# Substitutions in an antibody Fv designed against a FeoA-like protein

The target is a ferrous iron transporter FeoA-like domain-containing protein from Burkholderiales.

Target sequence: MLLNDLPDGAHATVTRVVSSSKEVDAVSLRRLAELGFIPGEPVQLLRRGPGGREPLAVLIGDTMFGLRLLEAQCVEVSVEARAA

Starting Fv, numbered sequentially along each chain: VH: QVQLVQSGAEVKKPGASVKVSCKASGYGSTNQAMHWVRQAPGQGLEWMGWIQIYNGDKNYAQKVQGRVTMTADTSTSTAYMDLRSLRSDDTAVYYCARLEDEYGLAVWGQGTTVTVSS VL: DIVMTQTPLSLSVTPGQPASISCKSSQSLLDEFGNNALYWYLQKPGQPPQLLIYEASNRLSGVPDRFSGSGSGTDFTLKISRVEAEDVGIYYCMQMSEDPSTFGQGTKVEIK

All structures and substitution effects described here come from computational prediction, and none has been measured.

Round 1. VH Tyr54 to Arg, VL Glu32 to Ala and VL Asp99 to Lys together rank far worse than the starting Fv, which remains the parent sequence. In the parent, VL Glu32 rests against target Pro55, and VL Asp99 contacts target Pro50 and hydrogen-bonds to the backbone of target Gly51. VH Tyr54 has no consistent partner. The variant cannot be placed reliably on the target, so lost contacts and the large shift toward positive charge are both possible causes.

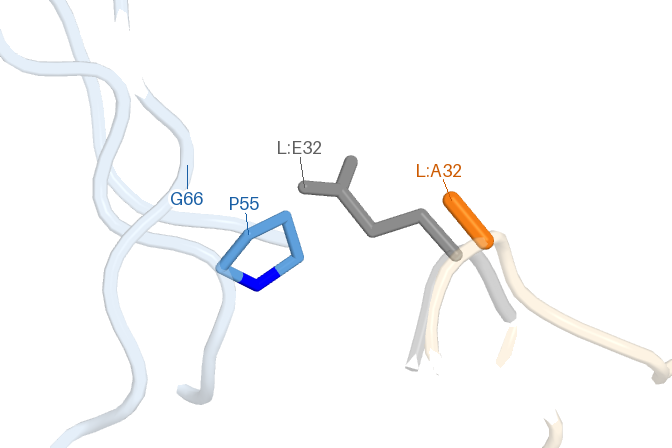
VL Glu32 to Ala, overlaid on the parent's pose, with the old side chain gray, the new one orange, and target Pro55 and Gly66 blue. In every panel, a dashed line is a polar contact in that particular model; a bond that most other predictions lack is treated as absent in the text.

Round 2. With VL Phe33 to Gly, the Fv is predicted to bind more weakly, and the substitution is dropped. The CDR-L1 phenyl ring lies across target Glu54, Pro55, Leu67 and Arg68, and without it the model finds no dependable binding mode. Glycine has no side chain to cover this patch and may also loosen the loop.

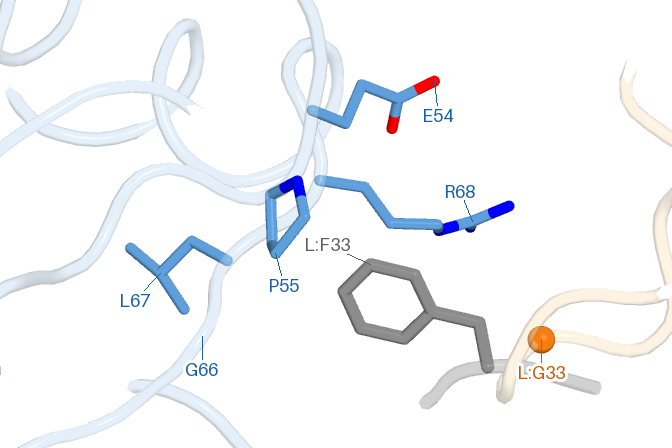
VL Phe33 to Gly, with target Glu54, Pro55, Leu67 and Arg68.

Round 3. VL Ser97 to Arg is predicted to be harmless but brings no gain, so the parent sequence stands. Serine and arginine both only graze target Pro50, which probably explains why this CDR-L3 position accepts a much larger, charged residue.

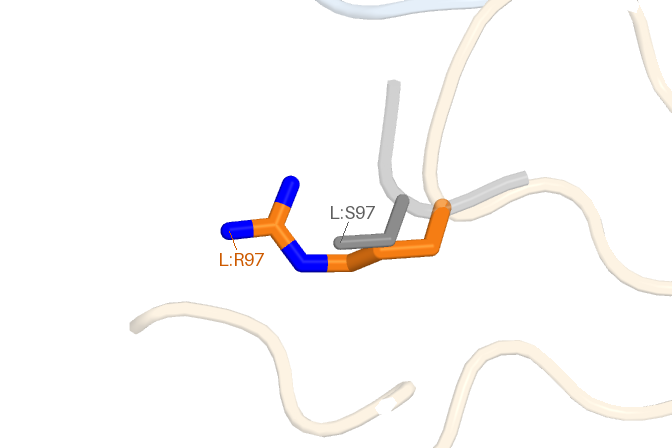
VL Ser97 to Arg, with no target residue near enough to be drawn.

Round 4. Pairing VL Phe33 to Glu with VL Glu55 to Ile greatly reduces predicted binding, and neither is kept. The first replaces the aromatic ring with a negative charge next to target Glu54. The second removes a CDR-L2 salt bridge to target Arg53. Either could be costly, but the variant's placement is too uncertain to show its contacts.

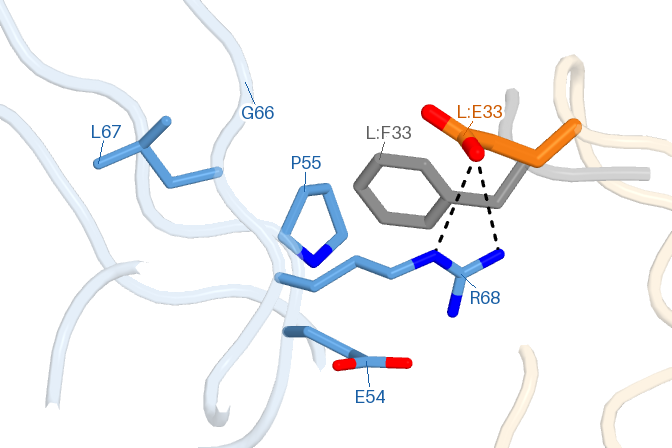
VL Phe33 to Glu, with target Glu54, Pro55, Leu67 and Arg68.

Round 5. VH Asn55 to Tyr, VH Leu99 to Asp and VL Glu98 to Leu are jointly predicted to be very harmful and are discarded. In the parent, VH Asn55 hydrogen-bonds to the backbone of target Leu6 and touches target Pro7, VH Leu99 sits against target Gly52 and Arg53, and VL Glu98 only brushes target Pro50. No trustworthy complex emerges for the variant. Burying a carboxylate in place of leucine is a plausible penalty, although this round does not isolate it.

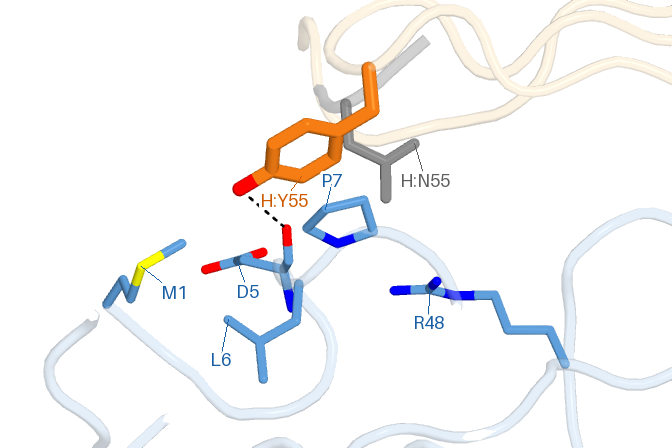
VH Asn55 to Tyr, with target Asp5, Leu6, Pro7 and Arg48.

Round 6. VH Tyr54 to Ser improves predicted binding, and the variant becomes the parent sequence. The CDR-H2 tyrosine makes no lasting contact, while serine lightly touches target Asp5. So faint a contact hardly explains the gain, but a small polar residue may let the loop settle more easily against the target's N-terminal segment.

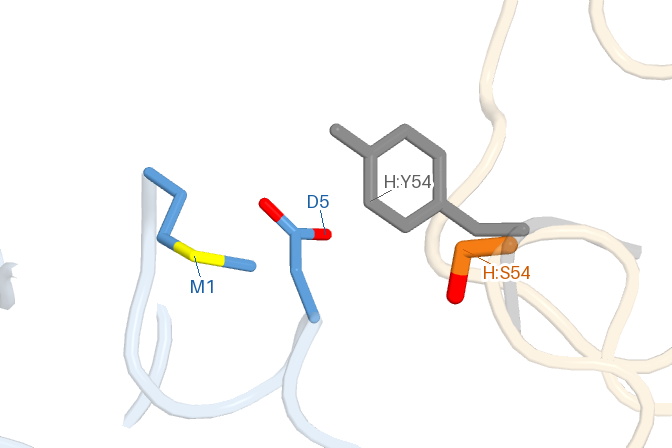
VH Tyr54 to Ser, with target Met1 and Asp5.

Round 7. The combination of VH Trp50 to His and VH Gln52 to Asp ranks worse and is set aside. Tryptophan covers target Gly51 and Gly52, whereas histidine reaches only Gly51. VH Gln52 lies against target Arg48, which the shorter aspartate scarcely reaches despite its complementary charge. Both substitutions shrink the contact surface, so either may contribute.

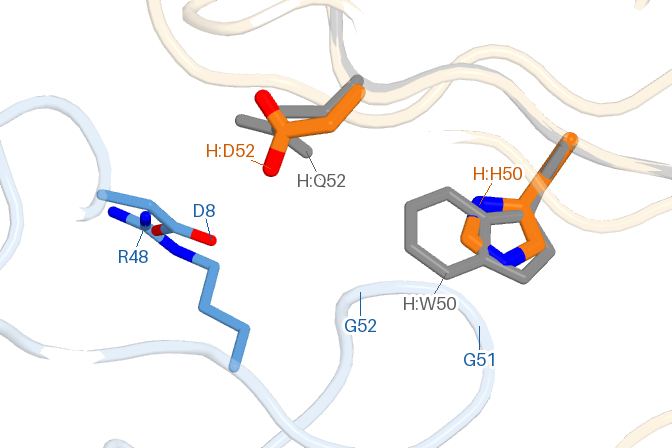
VH Trp50 to His and Gln52 to Asp, with the parent overlaid on the variant's pose near target Asp8, Arg48, Gly51 and Gly52.

Round 8. An Fv carrying VH Asn31 to Ile and VL Tyr39 to Gln is predicted to bind worse, so the parent is retained. VH Asn31 contacts target Asn4 and Asp5, and VL Tyr39 hydrogen-bonds to target Arg53, but neither replacement holds a contact. The salt bridge from VL Asp31 to target Arg53 also disappears, as does the contact of VH Leu99 with target Gly52. A new salt bridge from VH Asp57 to target Arg48 and packing of VH Asp101 against target Leu69 apparently fail to compensate.

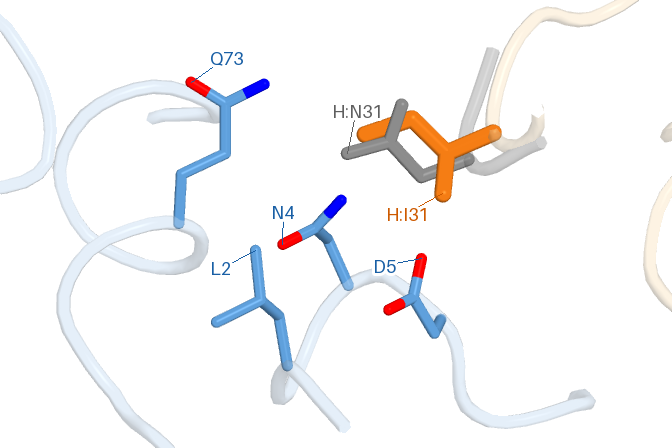
VH Asn31 to Ile, with target Leu2, Asn4, Asp5 and Gln73.

Round 9. With VH Asn55 to His, VH Asp101 to Asn and VL Asp99 to Glu, the Fv is predicted to bind more tightly, and all three enter the parent sequence. VH His55 contacts target Leu6 and Pro7, where the preceding parent's asparagine meets only Pro7. VH Asn101 keeps the hydrogen bond to target Gln73 and adds contact with target Leu70, while VL Glu99 preserves the interactions with target Pro50 and Gly51. Nearby, target Arg53 gains contact with VL Ala37 and loses it with VH Leu99. A ring and a neutral amide may suit the target's leucines better, though no single substitution can be credited.

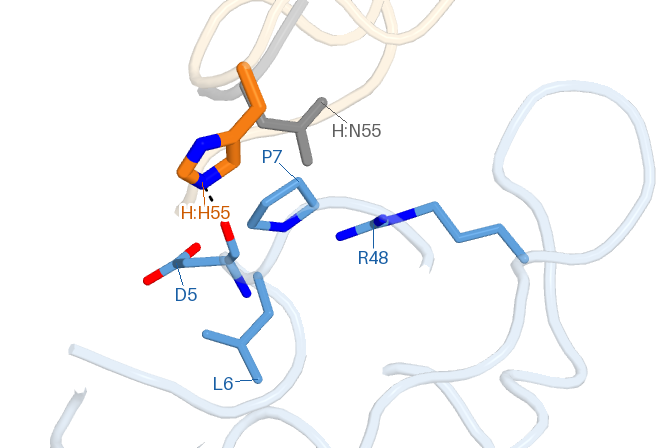
VH Asn55 to His, with target Asp5, Leu6, Pro7 and Arg48.

Round 10. VH Trp50 to Lys, VL Ala37 to Glu and VL Glu55 to Asp rank far worse as a set and are not adopted. In the parent, VH Trp50 covers target Gly51 and Gly52, and both VL residues engage target Arg53. The variant has no convincing docked arrangement, so explanations are tentative. Lysine lacks a flat face for the glycine backbone, glutamate may crowd the arginine, and aspartate may be too short to keep the salt bridge.

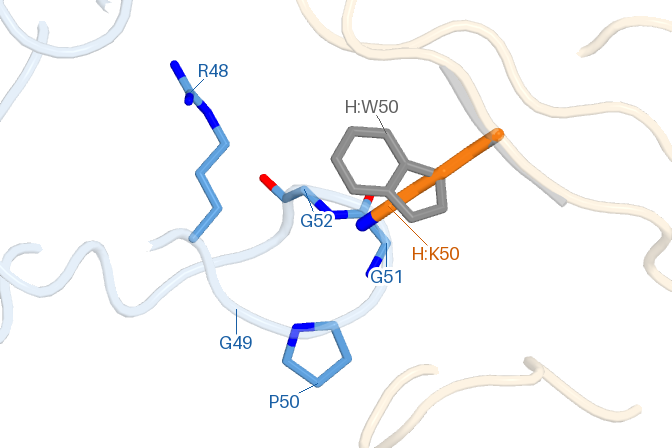
VH Trp50 to Lys, overlaid on the parent's pose, with target Arg48 through Gly52.

Round 11. VL Glu98 to Gln leaves predicted binding unchanged, and the parent keeps glutamate. Both residues make only glancing contact with target Pro50, so the charge at this CDR-L3 position appears to matter little.

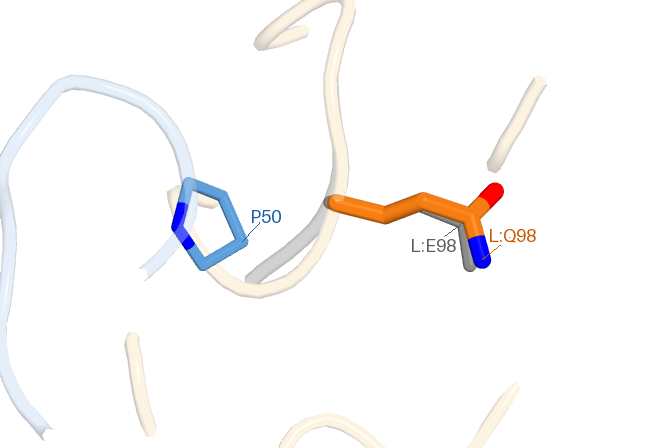
VL Glu98 to Gln, with target Pro50.

Round 12. VH Glu102 to Tyr is predicted to be strongly harmful and is rejected. The CDR-H3 glutamate sits near the like-charged target Glu23, while tyrosine instead contacts target Leu70. That looks favorable locally, but VH His55 loses target Leu6, and VL Ala37 and Met96 both lose target Arg53. Losses on both chains suggest that the bulky ring shifts how the whole Fv sits.

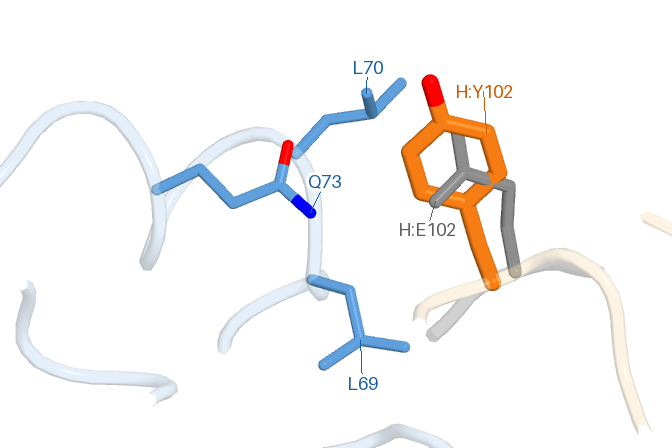
VH Glu102 to Tyr, with the parent overlaid on the variant's pose near target Leu69, Leu70 and Gln73.

Round 13. VL Met96 to Leu ranks about level with the parent and is not carried forward. Leucine lies against target Arg53 as methionine does, suggesting that either medium-sized hydrophobic side chain can serve here.

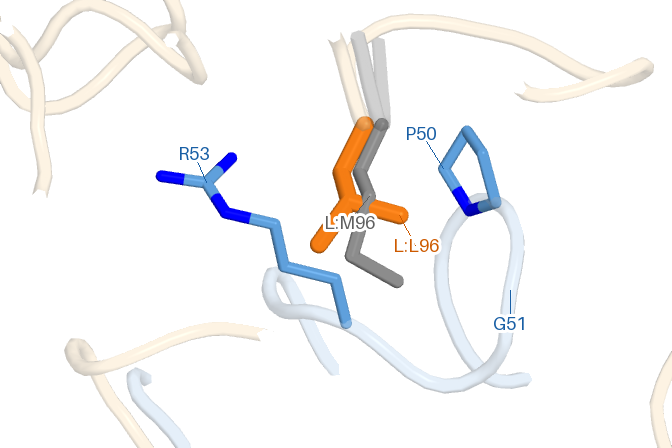
VL Met96 to Leu, with target Pro50, Gly51 and Arg53.

Round 14. After VH Asn31 to Thr and VL Ala37 to Leu, predicted binding is reduced, and the parent stays. Threonine contacts target Asp5, where asparagine only skims target Asn4 and Asp5, and leucine keeps alanine's contact with target Arg53. These local contacts do not explain the decline. Farther away, VH Asn101 loses its hydrogen bond to target Gln73, VH Glu102 moves away from target Glu23, VH Leu99 trades target Gly52 for Arg53, and VH Asp57 gains packing against target Asp8. A less favorable seating of CDR-H3 may be responsible.

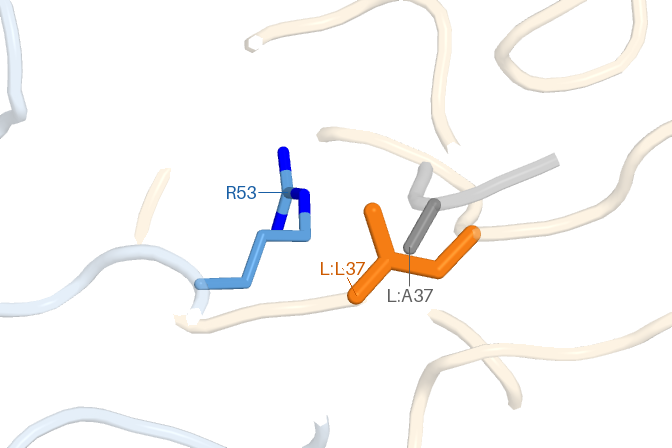
VL Ala37 to Leu, with target Arg53.

Round 15. VH Asp57 to Val with VL Met96 to Leu is predicted to be harmless, without displacing the parent. Valine gives up a hydrogen bond to the backbone of target Asp8 but also removes a negative charge beside that residue, and VH Gln52 gains contact with target Arg48. VL Leu96 again meets target Arg53. Since the leucine is neutral alone, the gains and losses from valine probably balance.

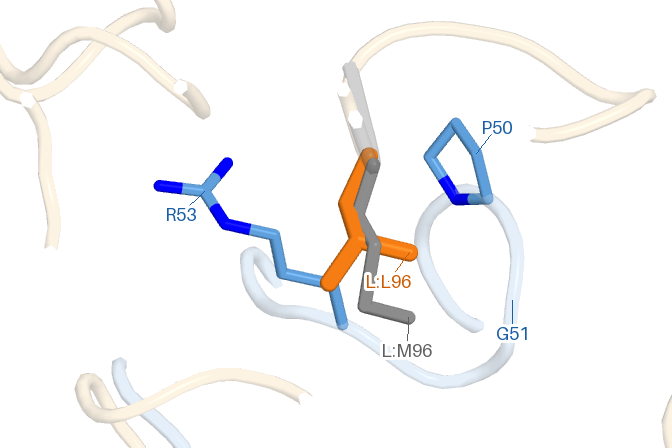
VL Met96 to Leu, with target Pro50, Gly51 and Arg53.

Round 16. VH Trp50 to Phe and VL Tyr39 to Arg give an Fv that is predicted to bind more weakly, and both are dropped. Phenylalanine still covers target Gly51 and Gly52. Arginine replaces the hydrogen bond to target Arg53 with a neighboring positive charge, and Arg53 loses its salt bridges to VL Asp31 and Glu55 and its contact with VL Ala37, while gaining VH Leu99. Repulsion is the likelier cause, although neither substitution is tested alone.

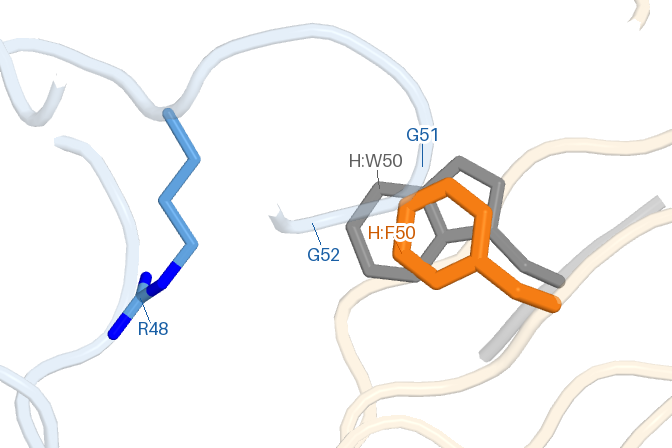
VH Trp50 to Phe, with target Arg48, Gly51 and Gly52.

Round 17. VL Asn35 to Asp together with VL Glu98 to Gln ranks better, and both are kept. VL Asn35 makes only marginal contact with target Arg53 and Arg68, whereas aspartate forms a salt bridge with Arg68, despite lying near target Glu54. VL Gln98 still only grazes target Pro50, and VH Asn31 gains firmer contact with target Asp5. Because the glutamine alone is neutral in round 11, the improvement most likely comes from the aspartate and its charge pair.

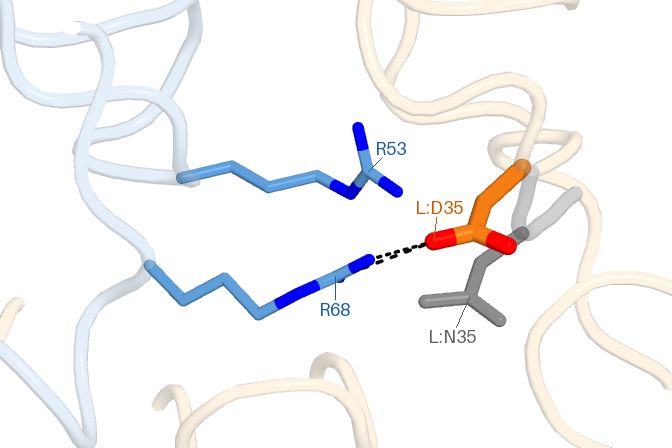
VL Asn35 to Asp, with target Arg53 and Arg68.

The round 17 design is the best overall and ranks far better than the starting Fv, with moderate confidence in its modelled interface. It carries Ser54, His55 and Asn101 in VH, and Asp35, Gln98 and Glu99 in VL.

Final Fv: VH: QVQLVQSGAEVKKPGASVKVSCKASGYGSTNQAMHWVRQAPGQGLEWMGWIQISHGDKNYAQKVQGRVTMTADTSTSTAYMDLRSLRSDDTAVYYCARLENEYGLAVWGQGTTVTVSS VL: DIVMTQTPLSLSVTPGQPASISCKSSQSLLDEFGDNALYWYLQKPGQPPQLLIYEASNRLSGVPDRFSGSGSGTDFTLKISRVEAEDVGIYYCMQMSQEPSTFGQGTKVEIK

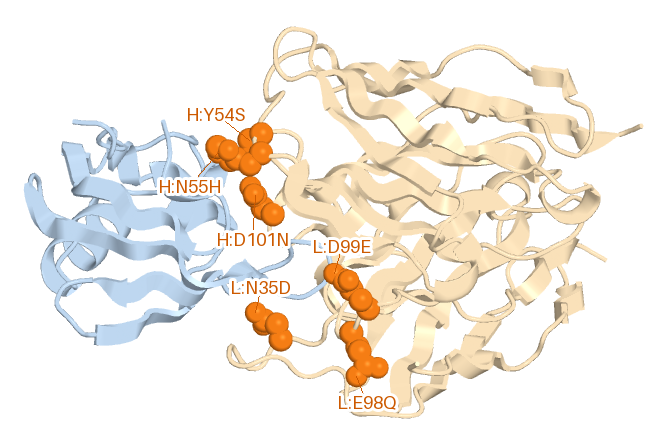
The final complex, with the target pale blue, the Fv pale orange and the side chains that differ from the start as orange spheres.

The predictions favor a binder that encloses the target loop from Pro50 to Pro55. Target Arg53 is best served by acids at VL 31 and 55, a hydrogen-bonding tyrosine at VL 39, and methionine or leucine at VL 96. Broad aromatic side chains suit VH 50, over target Gly51 and Gly52, and VL 33, over target Pro55 and Leu67. VH His35 and VL Glu99 hold the backbone of target Gly51, with hydrophobic VH Leu99 alongside.

Around this core, the predictions favor an acid at VL 35 for target Arg68 and small polar residues at VH 31 and 54, both of which hydrogen-bond to target Asp5 in the final model. Histidine at VH 55 and asparagine at VH 101 are supported only as part of a combination, while VL 97, VL 98 and VH 57 tolerate some change. The predictions argue against removing the ring at VL 33 or placing tyrosine at VH 102. Less directly, they also disfavor charged residues at VH 50 or 99, and changes that strip target Arg53 of its partners or put a positive charge beside it.